The starting design is a 126-residue nanobody modelled against an AMP-binding enzyme C-terminal domain-containing protein from a Peptococcaceae bacterium. Every structure and outcome here comes from computer prediction, not from an assay.

Target sequence: MMQKKTPERALFNYRELEDYLLTYPSVADVAVLPDLAVGEEVIAYVVPVPGVFDPERLKAFFMKKLKSRNITGFIEYRDSLPRSNTGKLYIRRLLKAVVEEK

Starting nanobody: QVQLVESGGGLVQAGGSLRLSCAVSGRTSNIIDAGWFRQAPGKEREFVATIDWSGIDTLYADSVKGRFTISRDTAKNMVFLQMNSLKIEDTALYYCAVLDGYDDEETDGKYYQWYWGQGTQVTVSS

Here is the predicted structure of the unmutated complex.
Amino acid sequence: MMQKKTPERALFNYRELEDYLLTYPSVADVAVLPDLAVGEEVIAYVVPVPGVFDPERLKAFFMKKLKSRNITGFIEYRDSLPRSNTGKLYIRRLLKAVVEEK
Amino acid sequence: QVQLVESGGGLVQAGGSLRLSCAVSGRTSNIIDAGWFRQAPGKEREFVATIDWSGIDTLYADSVKGRFTISRDTAKNMVFLQMNSLKIEDTALYYCAVLDGYDDEETDGKYYQWYWGQGTQVTVSS
């Protein structure tokens, strides 16, 4: 079990943001990561549930949480997230896909 | 505290080559990525290249693809950037960075932090 014993870590819990977004009915999957570019703190990569989906309502839902934590960020929509058979995110594969699509 | 120290910057003619080095020291939880970023005067910092710390998977910005090569030596805790066919537009302060990640299984928390060096200047002249 790894504890938060290293001093000087002023980090927020990315899982909290993922869990919050997963409560929204039209979110099938999400990964929240630090932004590679300077200027934004987080990016939420969201896989929407097929069917009725309102991106402006989801954005407002996310922004409410970000404001409560005094952080900034974006939502980006994706068809899928690269995960292992146990559900673990392949962060490098996601970052590579994001950069190659630009 | 993690510390990153870049070296190898300097003045070079367009078309020339330069090799940057970055020594990574201090305490980390789990390095996910190491990389190079750059900032030209009056511009925002931009991504250049990253490499998977535990593997050899690499990722490059389009503007440097085919000209720059990132590598790392995990035994020496070092990251390198080989820059070939340099252009005037490559002039910038180059920063080494590592992305450290930590999963807290007890709280089910996830934490990420970029650590940055002070930068090394690369100036490309005509």
């Amino acid at each position: 079990m790894m504890q938060k014993k290293t001093p000087e870590r002023a980090l927020f819990n990315y899982r909290e943001l993922e869990d919050y977004l997963l409560t929204y009915p039209s979110v099938a999957d999400v990964a929240v990561l630090p932004d590679l570019a300077v200027g934004e703190e987080v990016i939420a990569y969201v896989v929407p549930v097929p069917g009725v989906f309102d991106p402006e309502r989801l954005k407002a839902f996310f922004m409410k949480k970000l404001k409560s934590r005094n952080i900034t960020g974006f939502i980006e929509y994706r068809d899928s997230l690269p995960r292992s058979n146990t559900g673990k995110l392949y962060i490098r594969r996601l970052l590579k896909a994001v950069v190659e699509e630009k | 505290q993690v510390q990153l120290v870049e070296s190898g910057g300097g003045l070079v003619q367009a078309g020339g080559s330069l090799r940057l080095s970055c020594a990574v020291s201090g305490r980390t939880s789990n390095i996910i990525d190491a990389g190079w970023f750059r900032q030209a005067p009056g511009k925002e910092r931009e991504f250049v290249a990253t490499i998977d710390w535990s593997g050899i998977d690499t990722l490059y910005a389009d503007s440097v693809k085919g000209r720059f090569t990132i590598s790392r030596d995990t035994a020496k805790n070092m990251v390198f950037l080989q820059m070939n066919s340099l252009k005037i537009e490559d002039t910038a302060l180059y920063y080494c960075a590592v992305l450290d990640g930590y999963d807290d299984e007890e709280t089910d928390g996830k934490y990420y932090q970029w650590y940055w060096g002070q930068g090394t200047q690369v100036t490309v002249s005509s």

Numbering runs sequentially along each chain, not by an antibody scheme. The nanobody's CDR1 and CDR2 loops gather around a target helix carrying R92, L95, K96 and V99. Its CDR3 lies along target L11 to R15 and reaches target L33, P34 and L36. Each trial makes substitutions in the nanobody and is compared with the parent sequence, the best design so far.

## Trial 1: D57Y

What does D57Y do to a CDR2 aspartate that forms salt bridges with target R92 and K96? It brings a large predicted loss, and the model cannot place the nanobody confidently. This arrangement of the loop probably depends on the acid's pairing with those two positive charges.

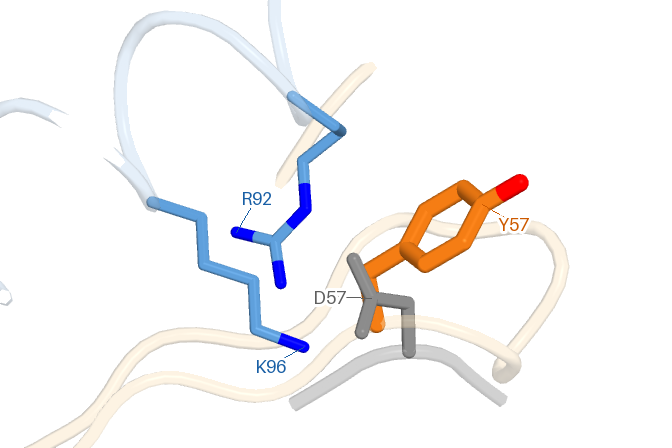
D57Y laid onto the earlier pose near target R92 and K96, with the old side chain gray, the new one orange and target residues blue. Each close-up shows one of several predicted models, with close polar atoms joined by dashes; only those that persist from model to model count as bonds in the text.

## Trial 2: Y112E

Y112 in CDR3 rests against target Y14, L33, P34 and I91, so how does Y112E fare? It ranks far worse, with no reliable pose. A charged carboxylate is probably a poor substitute for a ring in such hydrophobic surroundings.

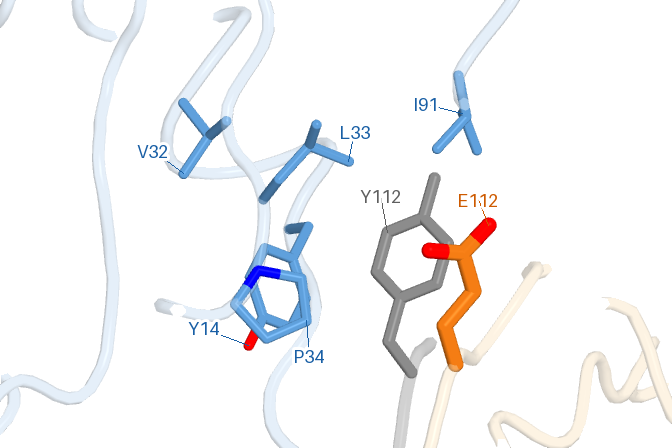
Y112E laid onto the earlier pose beside target Y14, L33, P34 and I91.

## Trial 3: D108R and Y112F

What if D108R reverses a charge paired with target R15, while Y112F removes the hydroxyl from that same ring? The pair scores above the parent sequence, and both substitutions are carried forward. F112 keeps the ring's contacts. R108 forms a salt bridge with target D19, makes a backbone hydrogen bond to target N13 and lies against target R15 despite their like charges. Binder D103 now pairs with that R15. Better charge matching may explain the gain, but neither substitution is tested alone.

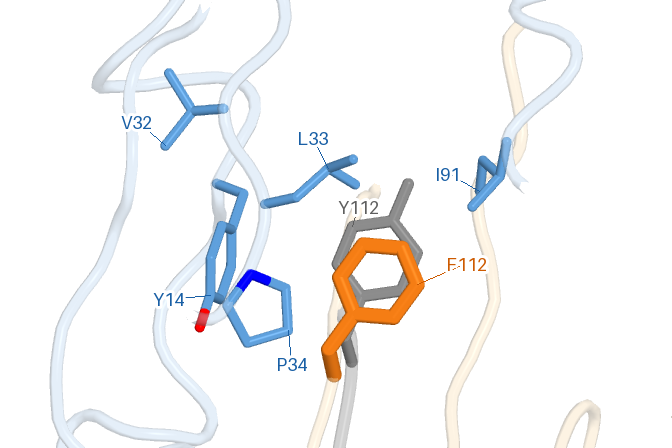
Y112F among target Y14, L33, P34 and I91.

## Trial 4: R108D and K110L

Binder R108 pairs with target D19, while binder K110 pairs with target E18 and hydrogen-bonds to the backbone of target V32. What follows from R108D with K110L? The variant underperforms in silico. D108 pairs with target R15 again, and L110 keeps its backbone bonds to target N13 and Y14. The links to target E18, D19 and V32 disappear, which is the likely cost.

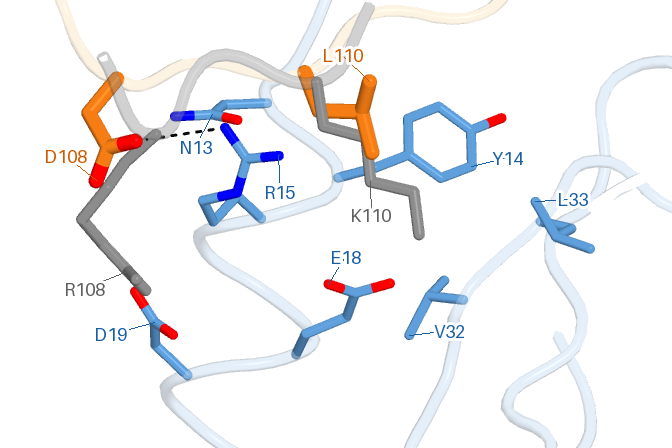
R108D and K110L near target R15, E18, D19 and V32.

## Trial 5: K110R

How does K110R, which keeps the charge, affect the lysine that reaches target E18 and V32? It is predicted to be harmful. Arginine still pairs with target E18 but loses the bond to target V32 and the close fit against target Y14, and binder R108 loses contacts too. The site seems to need lysine's slimmer shape as well as its charge.

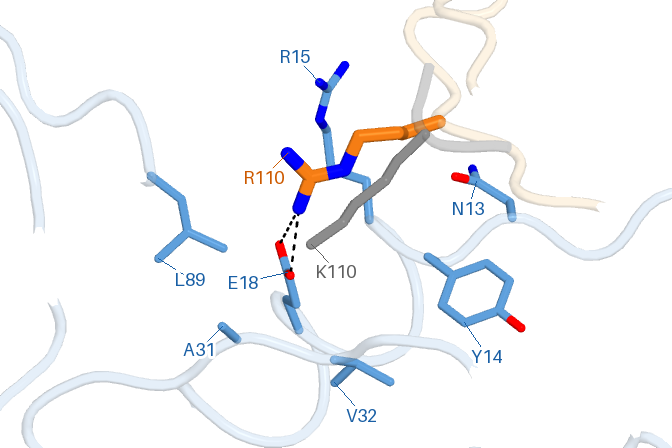
K110R near target Y14, R15, E18 and V32.

## Trial 6: L59R, K110L and Y111E

Binder L59 touches target K96 and V99, binder K110 pairs with target E18, and binder Y111 covers target L11, F12 and N13. What comes of L59R, K110L and Y111E together? The predicted loss is large, and no dependable pose emerges. Two packing residues become charged and a salt bridge partner goes, so the cause cannot be narrowed to one.

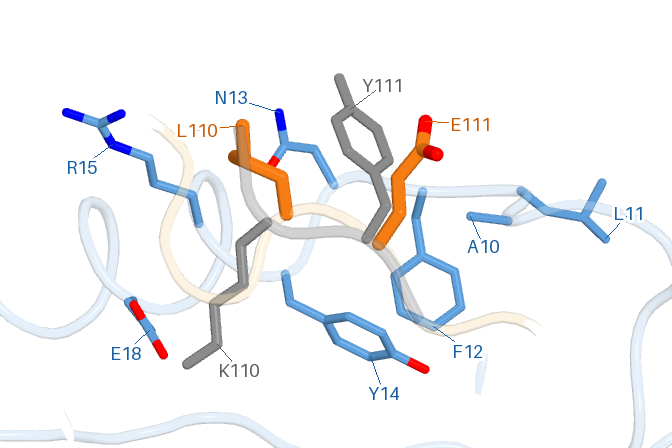
K110L and Y111E beside target L11, F12, N13 and E18.

## Trial 7: Y111R

What happens when Y111R alone replaces the ring lying on target L11, F12 and N13? The design scores far below the parent sequence and has no confident placement. A flexible, charged side chain probably cannot cover this stretch as a flat ring does.

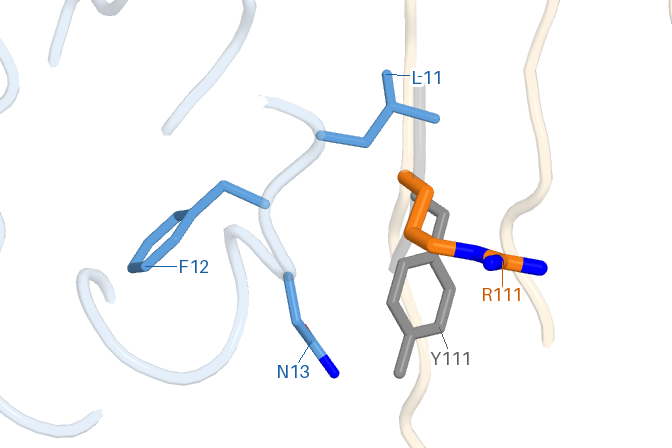
Y111R beside target L11, F12 and N13.

## Trial 8: T58L, R108H and F112Y

How do T58L, R108H and F112Y fare, given that binder T58 grazes target R92 and K96, binder R108 pairs with target D19, and binder F112 sits by target Y14 and L33? They rank far worse, leaving the pose uncertain. Histidine is shorter than arginine and mostly neutral, so it may miss the salt bridge, though the other two substitutions could also contribute.

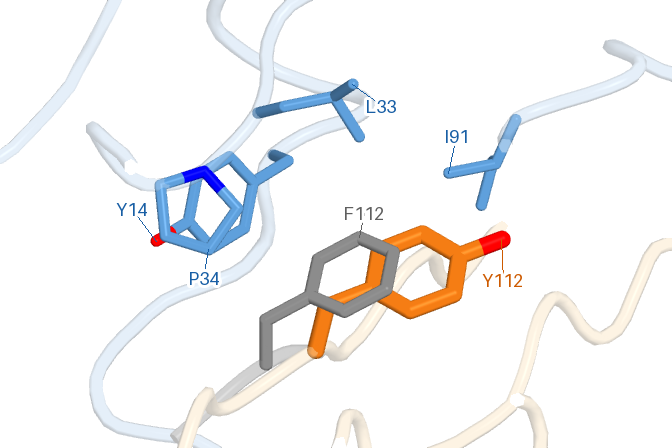
F112Y beside target Y14, L33, P34 and I91.

## Trial 9: G109A and K110H

Binder G109 only brushes target N13 and R15, next to the lysine that binds target E18 and V32. What is the effect of G109A with K110H? It is a predicted loss. A109 adds no real contact, and H110 keeps the backbone bonds but reaches neither target E18 nor V32. Binder D103 also parts from target R15. Losing lysine's reach and charge is a plausible cause.

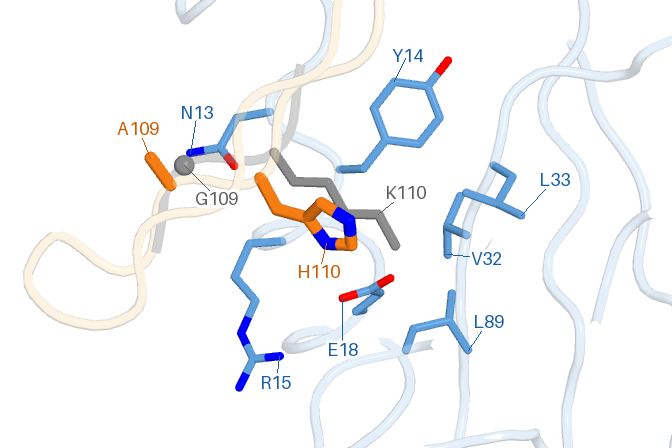
G109A and K110H near target N13, R15, E18 and V32.

## Trial 10: I51L, L59Q and Y111N

Binder I51 hardly meets target R92, binder L59 rests on target K96 and V99, and binder Y111 lies along target L11 to N13. Where do I51L, L59Q and Y111N leave the design? Far below the parent sequence, without a trustworthy pose. Trading two packing side chains for polar amides probably removes too much hydrophobic contact.

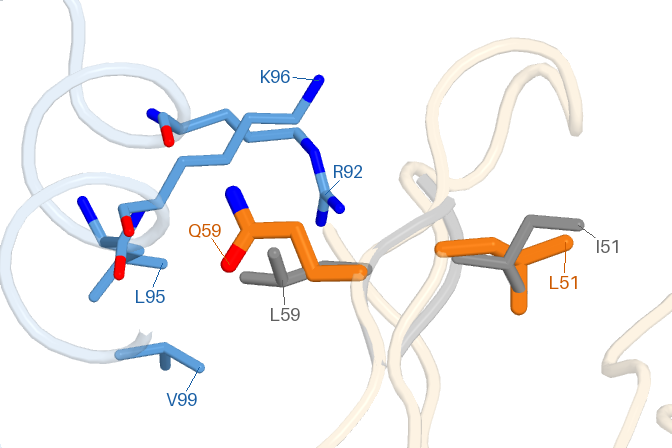
I51L and L59Q laid onto the earlier pose near target R92, L95, K96 and V99.

## Trial 11: D33A, D103N and K110R

What do D33A, D103N and K110R do to three binder residues that pair with target R92, R15 and E18, respectively? Together they are predicted to be very harmful. Neither A33 nor N103 keeps a steady contact, and R110 misses target V32. The pose shifts, and binder T50 and D57 let go of target R92. K110R is harmful alone, and the other substitutions appear to deepen the loss.

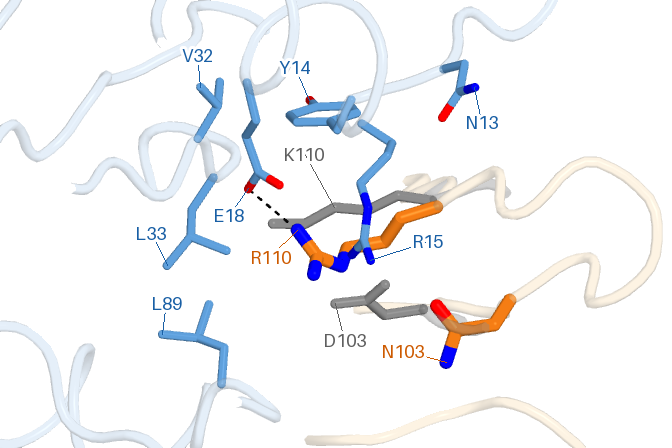
D103N and K110R near target Y14, R15, E18 and V32.

## Trial 12: F112V

How does the smaller hydrophobic side chain of F112V compare with the ring against target Y14, L33, P34 and I91? It ranks worse. Valine still touches target Y14 and P34 and adds a backbone hydrogen bond to the former, but no longer reaches target L33 or I91. It probably leaves the pocket underfilled.

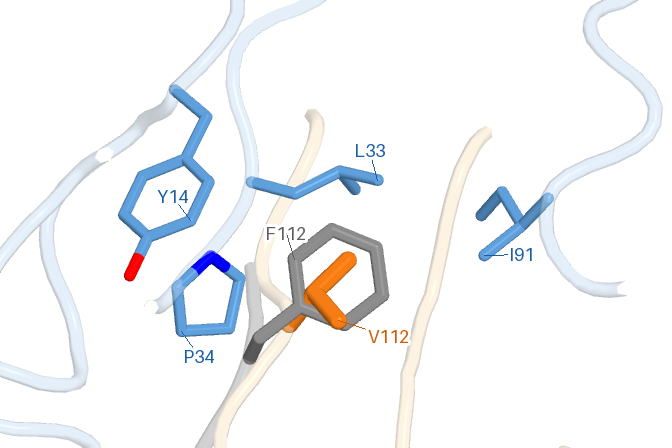
F112V among target Y14, L33, P34 and I91.

## Trial 13: F112Y, Q113R and W114Y

Binder F112 fills that pocket, binder Q113 skims target T6, A10 and L11, and binder W114 lies on target P34, L36 and G39. What results from F112Y, Q113R and W114Y? The variant underperforms badly in silico. R113 gains a hydrogen bond to the backbone of target R9, but Y112 loses target I91 and Y114 loses target G39. Binder D103 and R108 also shed contacts, suggesting that CDR3 as a whole sits less well.

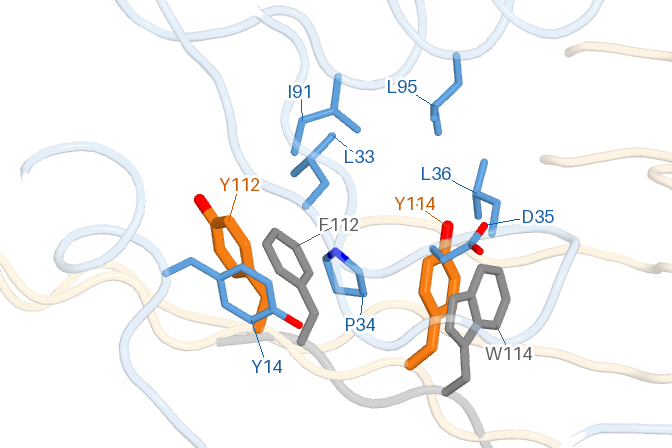
F112Y and W114Y near target Y14, L33, P34, L36 and I91.

## Trial 14: Y111N

What does Y111N do by itself to the ring covering target L11, F12 and N13? It causes a large predicted loss, and the model finds no convincing pose. Since a small neutral amide fares as poorly as arginine, the missing ring is a likelier explanation than added charge.

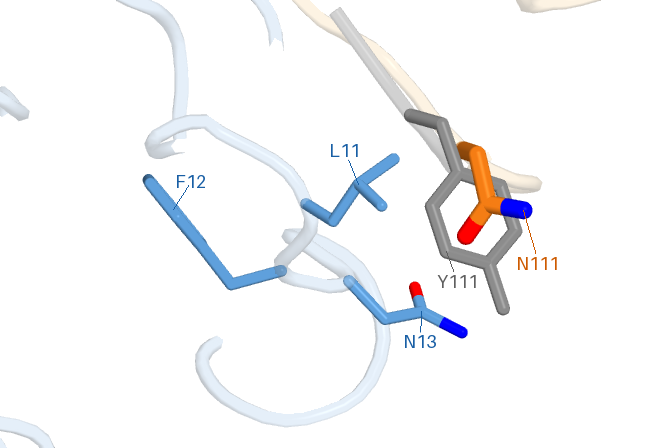
Y111N beside target L11, F12 and N13.

## Trial 15: G109P and Q113G

Binder G109 lightly touches target N13 and R15, as binder Q113 does target T6, A10 and L11. How do G109P and Q113G rank? They score below the parent sequence. Both new residues make only glancing contacts, which do not explain the result. Proline's stiffness or glycine's flexibility may disturb the loop's shape.

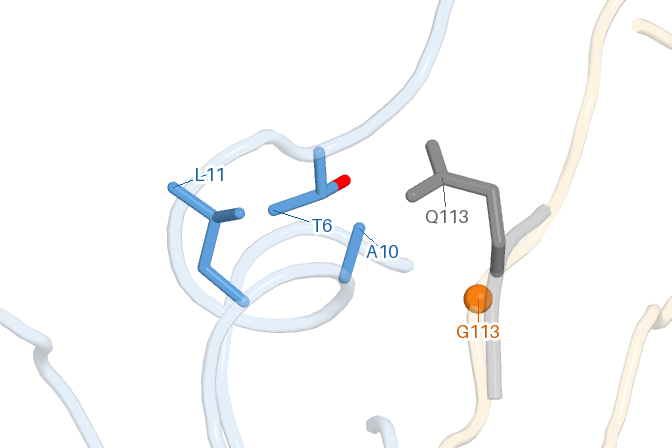
Q113G near target T6, A10 and L11.

## Trial 16: T58D and D103Y

What if T58D puts an acid where the binder grazes target R92 and K96, while D103Y removes the one paired with target R15? The combination is predicted to be harmful. D58 forms no salt bridge, and Y103 finds no steady partner. The pose moves, and binder R108 loses its hold on target N13, R15 and D19. Binder D103 may help R108 sit beside target R15 by offsetting their positive charges.

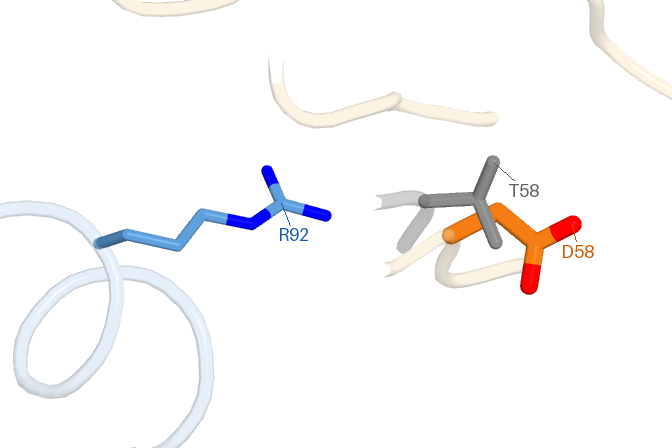
T58D near target R92.

## Trial 17: D33N

D33 in CDR1 forms a salt bridge with target R92, so what does the neutral amide of D33N do? It outperforms the parent sequence in silico and is carried forward. The nanobody shifts, with N33 settling against target L36 and framework F47 moving from target V99 to A37. Binder T50 and D52 lose contacts with target R92, and binder D57 ends up near the like charge of target E100. An uncharged residue may suit the hydrophobic loop it now meets, though the contacts alone do not clearly explain the gain.

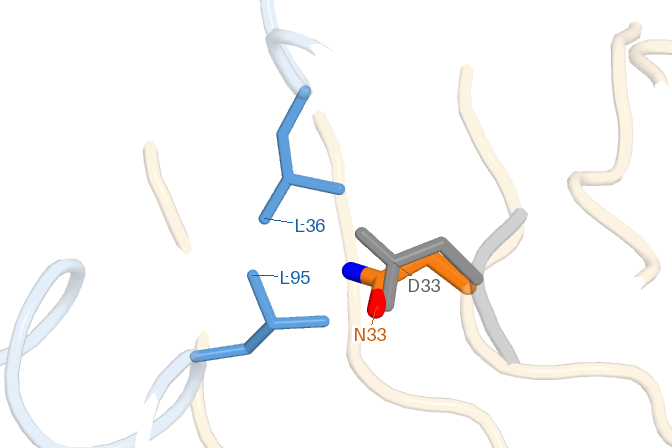
D33N near target L36 and L95, with the old binder laid onto the new pose.

## Trial 18: I56T, D57Y and E105D

Binder I56 has no steady contact, binder D57 pairs with target K96 close to target E100, and binder E105 leans on target K88. What do I56T, D57Y and E105D bring? The result is a predicted gain, and all three are kept. T56 meets target K96, Y57 lies across target L95, K96 and V99, and D105 forms salt bridges with target R15 and K88.

D57Y alone was very harmful in the starting design. Here the aspartate it replaces no longer holds target R92 and faces another acid, which may be why a ring now fits. The credit cannot be divided among the three substitutions.

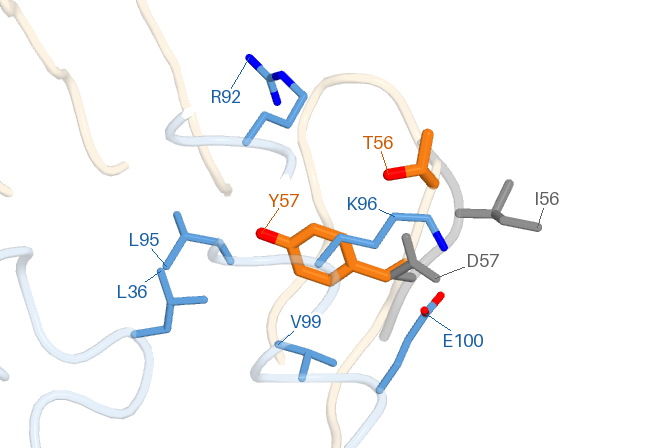
I56T and D57Y near target L95, K96, V99 and E100.

## Trial 19: D52N

D52 in CDR2 now forms a salt bridge with target R92, so how does D52N fare? It ranks worse and is not kept. N52 scarcely touches the arginine, binder I32 loses its backbone hydrogen bond to that residue, and binder D105 loses its salt bridge with target K88. The charge at position 52 appears to steady this pose.

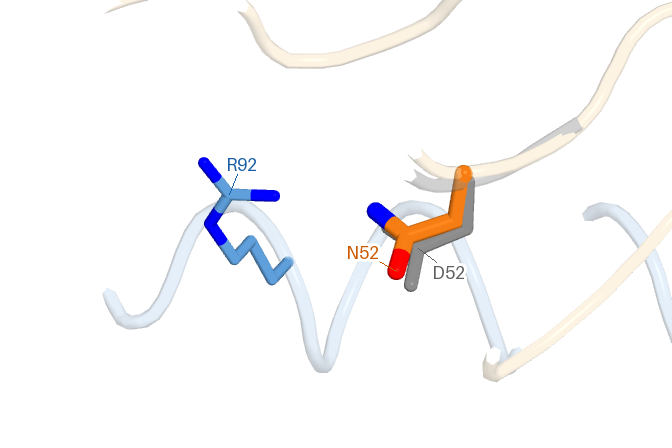
D52N beside target R92.

## The resulting design

The best design is the one from trial 18, carrying D33N, I56T, D57Y, E105D, D108R and Y112F. It ranks far better than the start, and its interface is predicted with confidence.

Final nanobody: QVQLVESGGGLVQAGGSLRLSCAVSGRTSNIINAGWFRQAPGKEREFVATIDWSGTYTLYADSVKGRFTISRDTAKNMVFLQMNSLKIEDTALYYCAVLDGYDDDETRGKYFQWYWGQGTQVTVSS

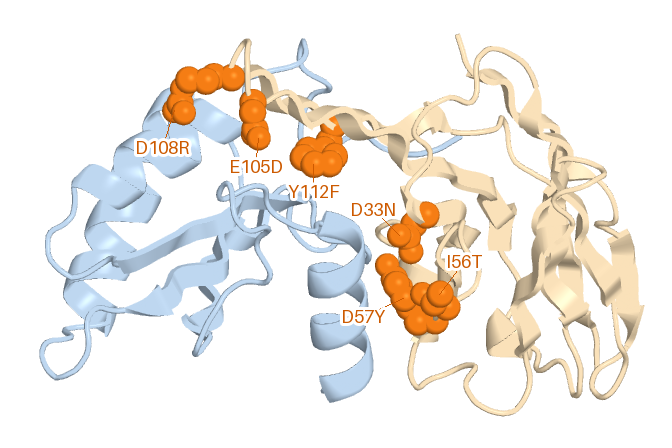
The final complex, with the target pale blue, the binder pale orange and side chains that differ from the start as orange spheres.

## What this target wants

The predictions favor a CDR3 with aromatic rings against the target: tyrosine at binder position 111 over target L11 to N13, and phenylalanine at 112 against target Y14, L33 and P34. Binder W114 extends this packing to target L36. Lysine is preferred at 110, where it reaches both target E18 and the backbone of target V32. The best design also sets binder R108 against target D19, and binder D103 and D105 against target R15, with D105 reaching target K88 too.

In the final pose, the predictions favor an acid at binder position 52 for target R92 and a neutral amide at 33 beside target L36, with binder Y57 and L59 covering the helix around target V99. They disfavor replacing the ring at 111 or 112 with something small or charged, and swapping the lysine at 110 even for arginine. Salt bridges need judging in the current pose, since the same aspartate-to-asparagine substitution is predicted to help at position 33 and harm at 52.